# Antibody variants against the flagellar protein FliT

The target is the flagellar protein FliT from Halomonadaceae.

Target sequence: MAMTTARAVLEGYAQLRQQVAIMLELARAGEWDALIERQAGYLQLADRLRQLDREVELDIDGAQRKAELLEAILADDLAIREQLVARRDELGQLMDSSRRQRDLHRSYGKQASSVVSGSDDFGQGIS

Starting antibody Fv, with heavy (HC) and light (LC) chains each numbered sequentially: VH: QITLKESGPTLVKPTQTLTLTCTVSGFSLTSDDVHWIRQPPGKALEWLGVIWSDGNTRYNAAFMSRLTITKDNSKNQVVLTMNNMDPVDTATYYCAREEHYKFYFDYWGQGTLVTVSS VL: DIQMTQSPSSLSASVGDRVTITCKASQDDNIIIAWYQQKPGKAPKLLIYDLDTRYTGVPDRFSGSGYGTDFTFTISSLQPEDIATYFCQQSSNLVSTFGQGTKLEIK

Predicted complex (target, then binder):
Amino acid sequence: MAMTTARAVLEGYAQLRQQVAIMLELARAGEWDALIERQAGYLQLADRLRQLDREVELDIDGAQRKAELLEAILADDLAIREQLVARRDELGQLMDSSRRQRDLHRSYGKQASSVVSGSDDFGQGIS
Amino acid sequence: QITLKESGPTLVKPTQTLTLTCTVSGFSLTSDDVHWIRQPPGKALEWLGVIWSDGNTRYNAAFMSRLTITKDNSKNQVVLTMNNMDPVDTATYYCAREEHYKFYFDYWGQGTLVTVSS
Amino acid sequence: DIQMTQSPSSLSASVGDRVTITCKASQDDNIIIAWYQQKPGKAPKLLIYDLDTRYTGVPDRFSGSGYGTDFTFTISSLQPEDIATYFCQQSSNLVSTFGQGTKLEIK
């Protein structure tokens, strides 16, 4: 039935909208493993919905609702990307600090080795 | 501006059929959907069913054997018919609007209490 | 059919408190969540739809979120007019069910 099929497609978009909102909350909470696990279900739902949507002609109200849901999905997707970029930058800063510590440790370790037996581990200056 | 109002008998005897009418204003039954929800005194809301803008229906499985929802678009009326009433069916009955494809109920009638007793 | 288990069943809090109400779905994932406020003797009033979107005219202190199979409704700073019963509603497979409700009182 055409109305039931169109309504099922719109239900699918509303489900995607809610899944991406849940994913955004996981990203904000730093629950990265849980976020990755949920992404698989999101992609499966999106693929199934894409197939259903190709075979349905939405009326004006359905098309408007779909557009509203897609806009909300896009907004949350961008917010998730912002969280991922912030996490990437944080990790990059930690890697830079670790590299700086290793460089100081390497210099200090060389001095300790040439003296006698080093304990190596050191108080070091940091980034 | 958008209103829904339930009307019908407030007292029904066991085994009788309940008929309630929801009269709507401010929106068209050809555009939006109408749901029936009930609430036994002091208890949770129970979704009963829906009639969509195209006239198709869906019912809560627990009630589908004795529940029918119909409408007359030109009269702005949605009718709930529930057979074989029992005292446990005593509740406030609401009709509510779903703006088509929204999956939530933004406007509700005031409700009508239906008491089922001898 | 998906059942929504709402907790707590009742709650007493002071003005200004943060209040949290949870609905847990019996099955994972493909449900659409809304939250309603019901004052004594009145029909329910929609507050939150699509998990986290406030309905028109709803104050900013009301919010919704989800985490796993748990869906959360929060009042960030409780006001005296928030005395009511709160319900979650799920939609899936073209049917709806409601949580049992949480009766909120102010100390």

Every structure and every effect on binding described here comes from computation, and none has been measured in an experiment.

## 1. LC Asp52Asn/Ser92Leu

The first candidate carries LC Asp52Asn/Ser92Leu. The predicted outcome is a gain of affinity over the starting design.

In CDR-L2, LC Asp52 forms a salt bridge with target Arg17, whereas Asn only grazes target Arg17, Ala21 and Glu25. In CDR-L3, Leu keeps the faint contact of LC Ser92 with target Glu11 and adds an equally faint one with Gln15. Removing a negative charge near target Glu25 may be worth more than the salt bridge, but neither swap can be credited alone. This candidate becomes the parent, the design on which further swaps are made and against which they are judged.

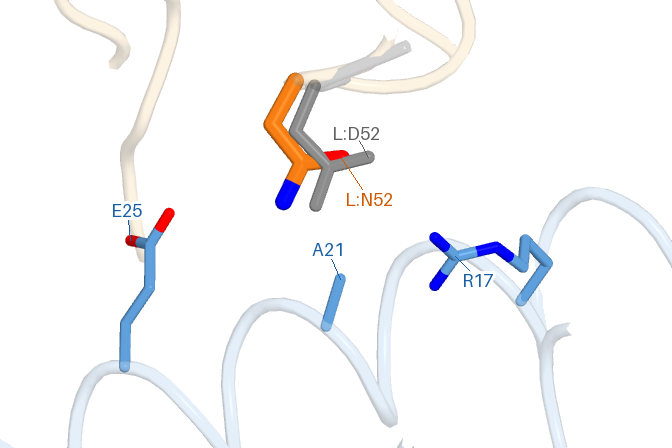
LC Asp52Asn beside target Arg17, Ala21 and Glu25, with the old side chain in gray, the new one in orange and target residues in blue. Throughout, dashed lines are the polar contacts of just the one model drawn; the description keeps to bonds found in a majority of the models.

## 2. HC Asp54Met/Glu98Trp

Predicted binding with HC Asp54Met/Glu98Trp worsens sharply.

In the parent, HC Asp54 in CDR-H2 brushes target Met3, and HC Glu98 in CDR-H3 forms a salt bridge with target Arg7. The candidate cannot be placed reliably on the target, so its new contacts are unknown. A bulky indole may fit poorly where a carboxylate meets an arginine, though the methionine could also contribute. The parent stays.

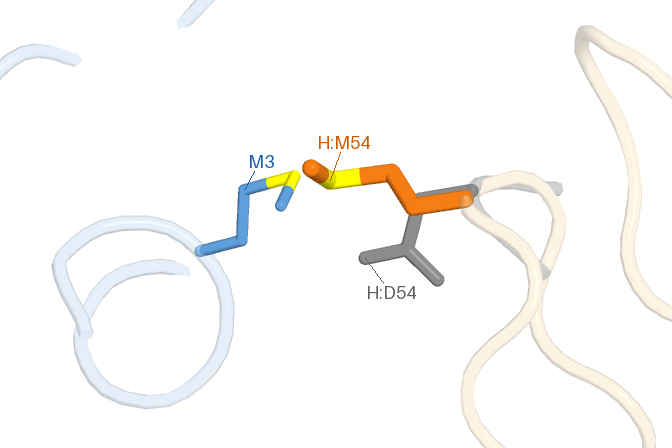
HC Asp54Met near target Met3, with the candidate laid onto the parent's pose.

## 3. HC Tyr101Glu/LC Ile33Leu

Compared with the parent, HC Tyr101Glu/LC Ile33Leu is predicted to bind about equally well.

HC Tyr101 in CDR-H3 lies against target Ala6, Arg7, Leu10, Asp61, Gly62 and Arg65. Glu keeps the packing on Arg7 and Leu10 and the backbone hydrogen bond to Arg65, and adds a salt bridge to Arg7. Nearby charges rearrange: HC Asp54 pairs with target Arg7 as HC Glu98 lets go, and HC Lys102 loses its bridge to target Glu68. New charge pairs plausibly offset the losses. In CDR-L1, LC position 33 bonds to target Gln18 through the backbone with either side chain. Neither swap is kept.

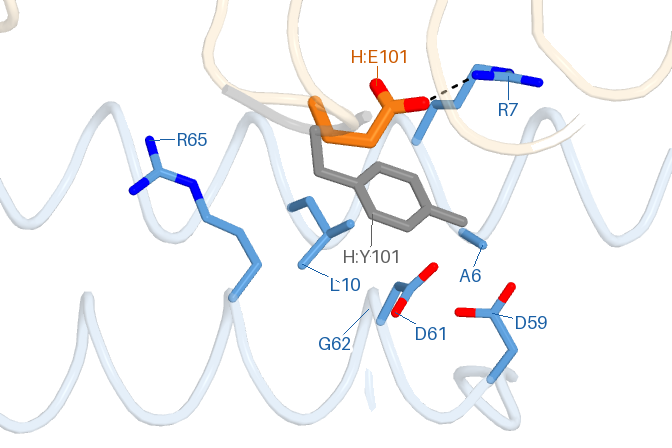
HC Tyr101Glu among target Ala6, Arg7, Leu10, Asp59, Asp61, Gly62 and Arg65.

## 4. HC Asp33Tyr/His100Tyr

HC Asp33Tyr/His100Tyr modifies the binder next, and its computed affinity holds steady.

HC position 33 in CDR-H1 trades a salt bridge with target Arg7 for packing on target Met3. In CDR-H3, HC His100 scarcely reaches target Arg7, while Tyr rests against target Asp61 and Arg65. The added aromatic packing may compensate for the lost bridge, so a tie need not mean that each swap is neutral. The parent is unchanged.

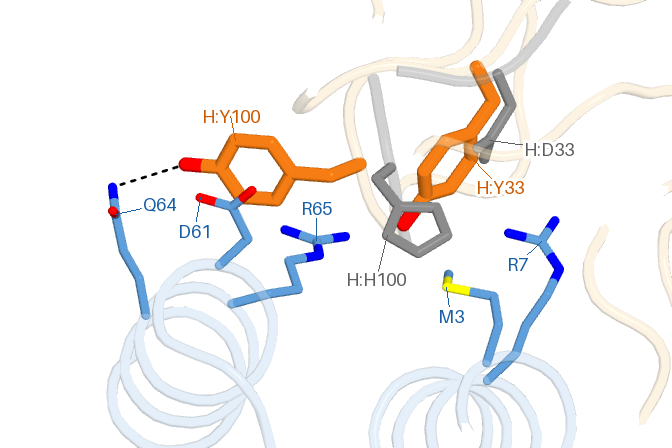
HC His100Tyr and HC Asp33Tyr with target Met3, Arg7, Asp61, Gln64 and Arg65.

## 5. HC Trp52Tyr/LC Asn30Val

For HC Trp52Tyr/LC Asn30Val, the predicted outcome is a loss of affinity.

HC position 52 in CDR-H2 still leans on target Arg7, now with a smaller ring. LC Asn30 in CDR-L1 makes a backbone hydrogen bond to target Gln15 and a hydrogen bond to target Gln19. Val touches both glutamines but bonds to neither. The cost could come from the missing polar bonds, the reduced aromatic surface or both. The swaps are dropped.

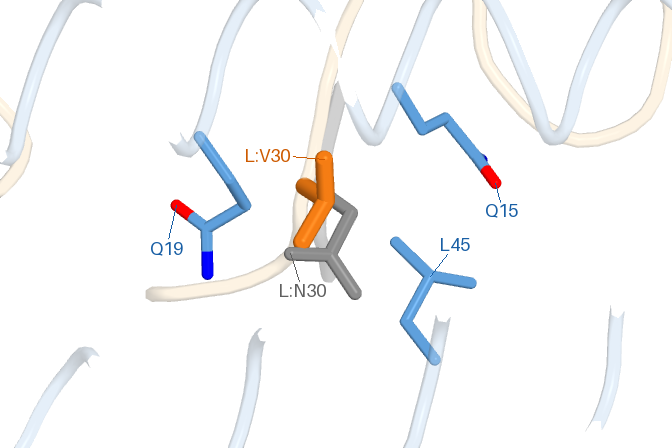
LC Asn30Val with target Gln15, Gln19 and Leu45.

## 6. LC Asp28Glu

Modelled binding with LC Asp28Glu holds at about the parent's level.

Either acid at this CDR-L1 position forms a salt bridge with target Arg38. Glu is longer by a methylene group, which the flexible arginine can probably accommodate. The parent retains Asp.

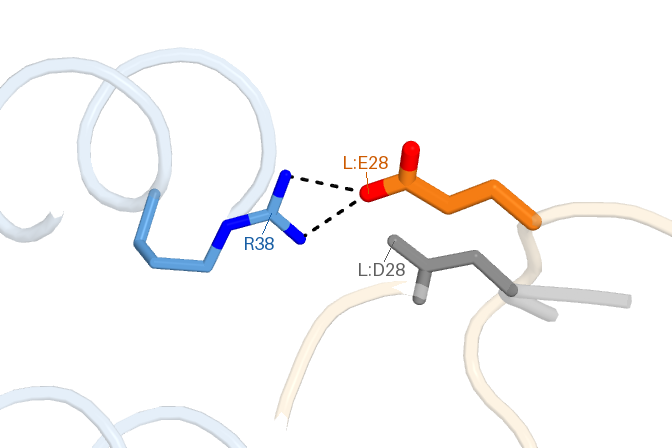
LC Asp28Glu beside target Arg38.

## 7. HC Tyr101Asn

Against the parent, HC Tyr101Asn is expected to bind worse.

Asn hydrogen-bonds to target Arg7, packs against Arg7 and Leu10, and keeps the backbone bond to Arg65. It gives up the tyrosine's packing on target Ala6, Asp61, Gly62 and Arg65. Glu sheds the same packing in candidate 3 without a net penalty, but it brings a salt bridge and comes with a second swap. A reasonable inference is that losing the ring needs compensation, which a neutral amide does not fully supply. Tyr stays.

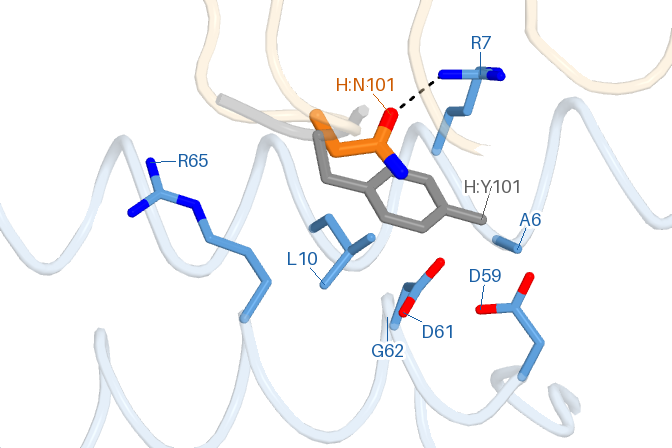
HC Tyr101Asn among target Ala6, Arg7, Leu10, Asp59, Asp61, Gly62 and Arg65.

## 8. LC Ile32Thr

The binder is altered through LC Ile32Thr, and its predicted affinity falls.

LC Ile32 in CDR-L1 sits against Ala14 and Gln15 on a target helix. Thr is also beta-branched but is smaller and polar, and it retains only the packing on Ala14. A backbone hydrogen bond from LC Gly66 to target Glu25 disappears too. This stretch of helix seems to prefer the fuller nonpolar cover of Ile, which is retained.

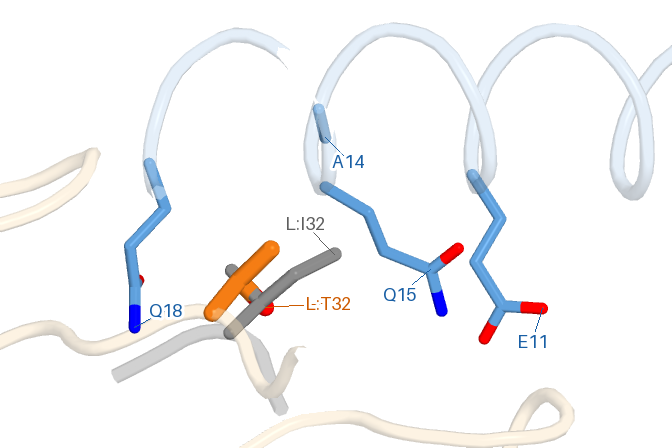
LC Ile32Thr facing target Glu11, Ala14, Gln15 and Gln18.

## 9. LC Asn52Val

This candidate carries LC Asn52Val. The predicted outcome is a gain of affinity.

Where Asn only skims the target, Val packs against target Ala21, whose methyl group is a natural partner for a small hydrophobic side chain. The surroundings adjust: LC Leu51 leaves Ala21, HC His100 and Tyr101 meet target Met3, and HC Lys102 gains a backbone hydrogen bond to target Arg65 while their positive charges move apart. The swap earns the credit alone, although part of its effect may be indirect. This is the new parent.

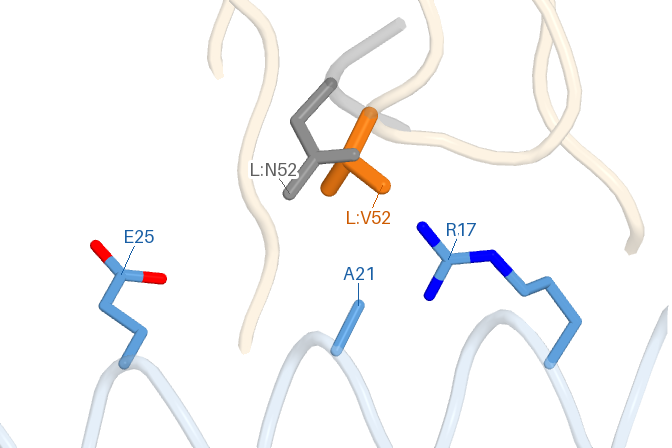
LC Asn52Val beside target Arg17, Ala21 and Glu25.

## 10. HC Ser53Gly

Computed binding with HC Ser53Gly stays about the same.

HC Ser53 in CDR-H2 makes only glancing contact with target Met3, and Gly has no lasting contact with the target. HC His100 and Tyr101 also lose their packing on Met3, which suggests that those contacts with the target's N-terminal loop are worth little. The swap is not carried forward.

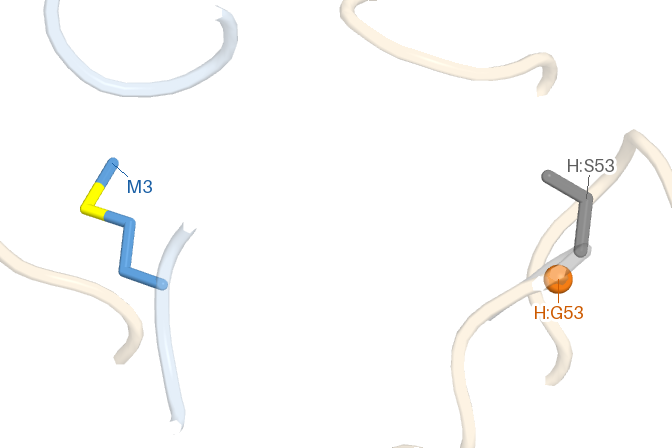
HC Ser53Gly near target Met3.

## 11. HC Phe103Gln/LC Thr53Tyr

Relative to the parent, HC Phe103Gln/LC Thr53Tyr is predicted to bind worse.

HC Phe103 in CDR-H3 covers target Arg7, Leu10 and Glu11. Gln holds on to Glu11 alone, adding a hydrogen bond there, and the bridge from HC Glu98 to target Arg7 is lost. In CDR-L2, LC Tyr53 turns a marginal contact with target Arg17 into packing and a hydrogen bond. The new bonds apparently cannot repay the losses around target Arg7 and Leu10, though the swaps are not tested separately. The parent stands.

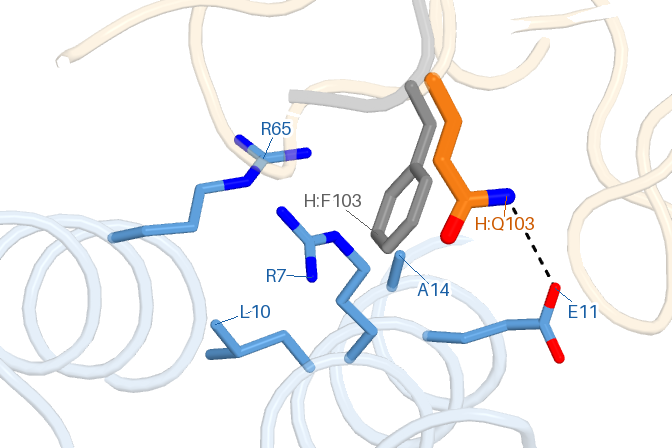
HC Phe103Gln with target Arg7, Leu10, Glu11, Ala14 and Arg65.

## 12. LC Ile32Tyr/Leu94Tyr

With the binder changed by LC Ile32Tyr/Leu94Tyr, its modelled affinity falls steeply.

In this parent, LC Ile32 nestles among target Glu11, Ala14, Gln15 and Gln18. Tyr, despite its size, packs only on Ala14. LC position 94 in CDR-L3 contacts target Arg7 with either side chain, and the charge of HC Lys102 again approaches target Arg65. Together with the Thr result, this suggests that shape matters at LC position 32, although LC Tyr94 may share the blame. Both swaps are discarded.

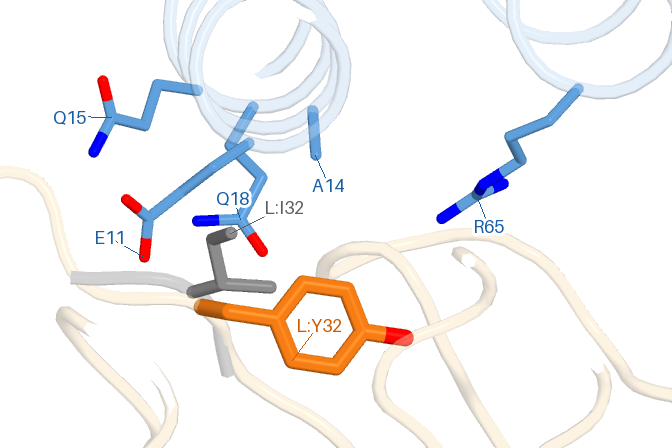
LC Ile32Tyr with target Glu11, Ala14, Gln15, Gln18 and Arg65.

## 13. HC Asp54Ser/LC Leu92Ala

For HC Asp54Ser/LC Leu92Ala, the prediction is a large loss of affinity.

HC position 54 packs against target Met3 before and after, and LC position 92 loses only a faint contact with target Gln15. Elsewhere, LC Tyr49 loses its hydrogen bond to target Glu68, and HC Trp52 replaces HC Tyr101 against target Met3. These modest changes do not explain so large a drop. The parent is kept.

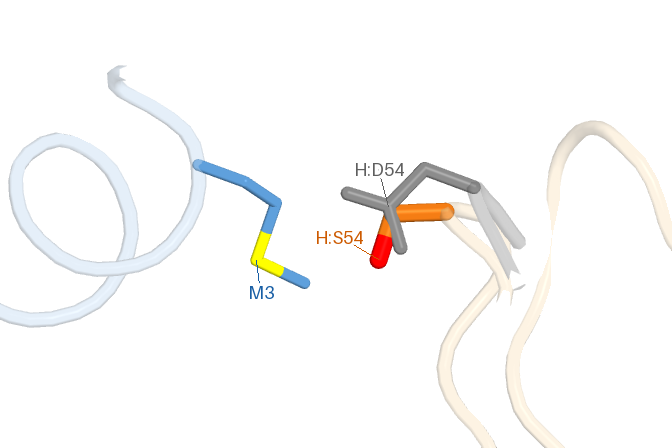
HC Asp54Ser beside target Met3.

## 14. HC His100Lys/LC Leu94Asp

Predicted binding with HC His100Lys/LC Leu94Asp improves.

HC His100 rests on target Met3, whereas Lys forms salt bridges with target Asp59 and Asp61. LC Asp94 keeps the leucine's packing on target Arg7, adds a salt bridge to it and also reaches target Met3. Further hydrogen bonds join HC Tyr101 to target Asp59 and HC Arg58 to the backbone of target Met1. Each swap places a charge beside its opposite, which likely explains the gain, though their shares are unknown. Both are kept.

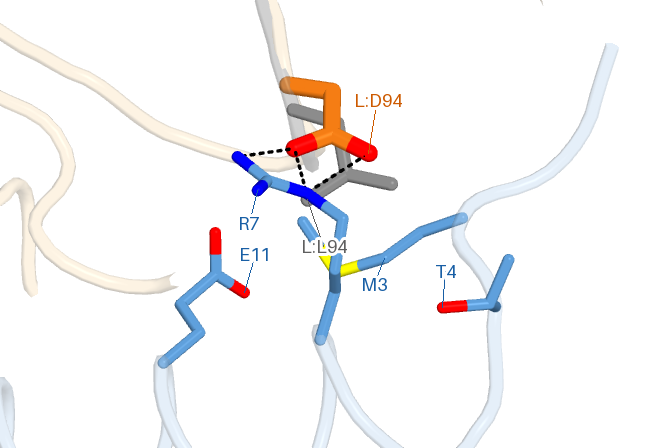
LC Leu94Asp with target Met3, Thr4, Arg7 and Glu11.

## The best design and what FliT wants from a binder

Candidate 14 is the best of the series and is predicted to bind far better than the start. It differs from the start by HC His100Lys and LC Asp52Val/Ser92Leu/Leu94Asp, and its interface is modelled with confidence.

Final sequence: VH: QITLKESGPTLVKPTQTLTLTCTVSGFSLTSDDVHWIRQPPGKALEWLGVIWSDGNTRYNAAFMSRLTITKDNSKNQVVLTMNNMDPVDTATYYCAREEKYKFYFDYWGQGTLVTVSS VL: DIQMTQSPSSLSASVGDRVTITCKASQDDNIIIAWYQQKPGKAPKLLIYDLVTRYTGVPDRFSGSGYGTDFTFTISSLQPEDIATYFCQQSLNDVSTFGQGTKLEIK

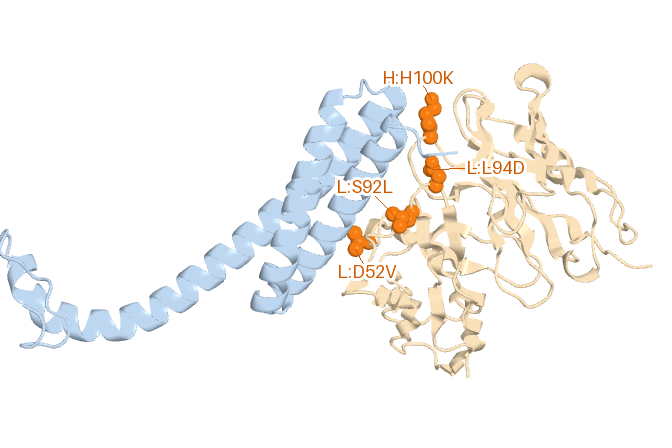
The whole final complex, with the target in pale blue, the binder in pale orange and the side chains that differ from the start as orange spheres.

The predictions favor a well-fitted nonpolar core against the target's helical face. Aromatic HC Tyr101 and Phe103 cover the area around target Arg7 and Leu10, aliphatic LC Ile32 fits over target Ala14, and a small hydrophobe at LC position 52 meets target Ala21.

Around that core, they favor complementary charges and hydrogen bonds. The acids HC Asp33, HC Glu98 and LC Asp94 surround target Arg7, with HC Trp52 packed against it. HC Lys100 pairs with target Asp59 and Asp61, HC Lys102 with target Glu68, and LC Asp50 with target Arg65. LC Asn30 and the CDR-L1 backbone bond to target Gln15, Gln18 and Gln19.

The predictions tolerate Glu at LC position 28 and Gly at HC position 53. They disfavor Thr at LC position 32 and Asn at HC position 101, each tested alone. Paired swaps give less specific warnings against bulky rings at HC position 98 or LC positions 32 and 94, and against giving up HC Trp52, HC Phe103 or LC Asn30. HC Asp54 and LC Leu92 are also best retained, since shrinking them together is predicted to be very costly despite their sparse contacts.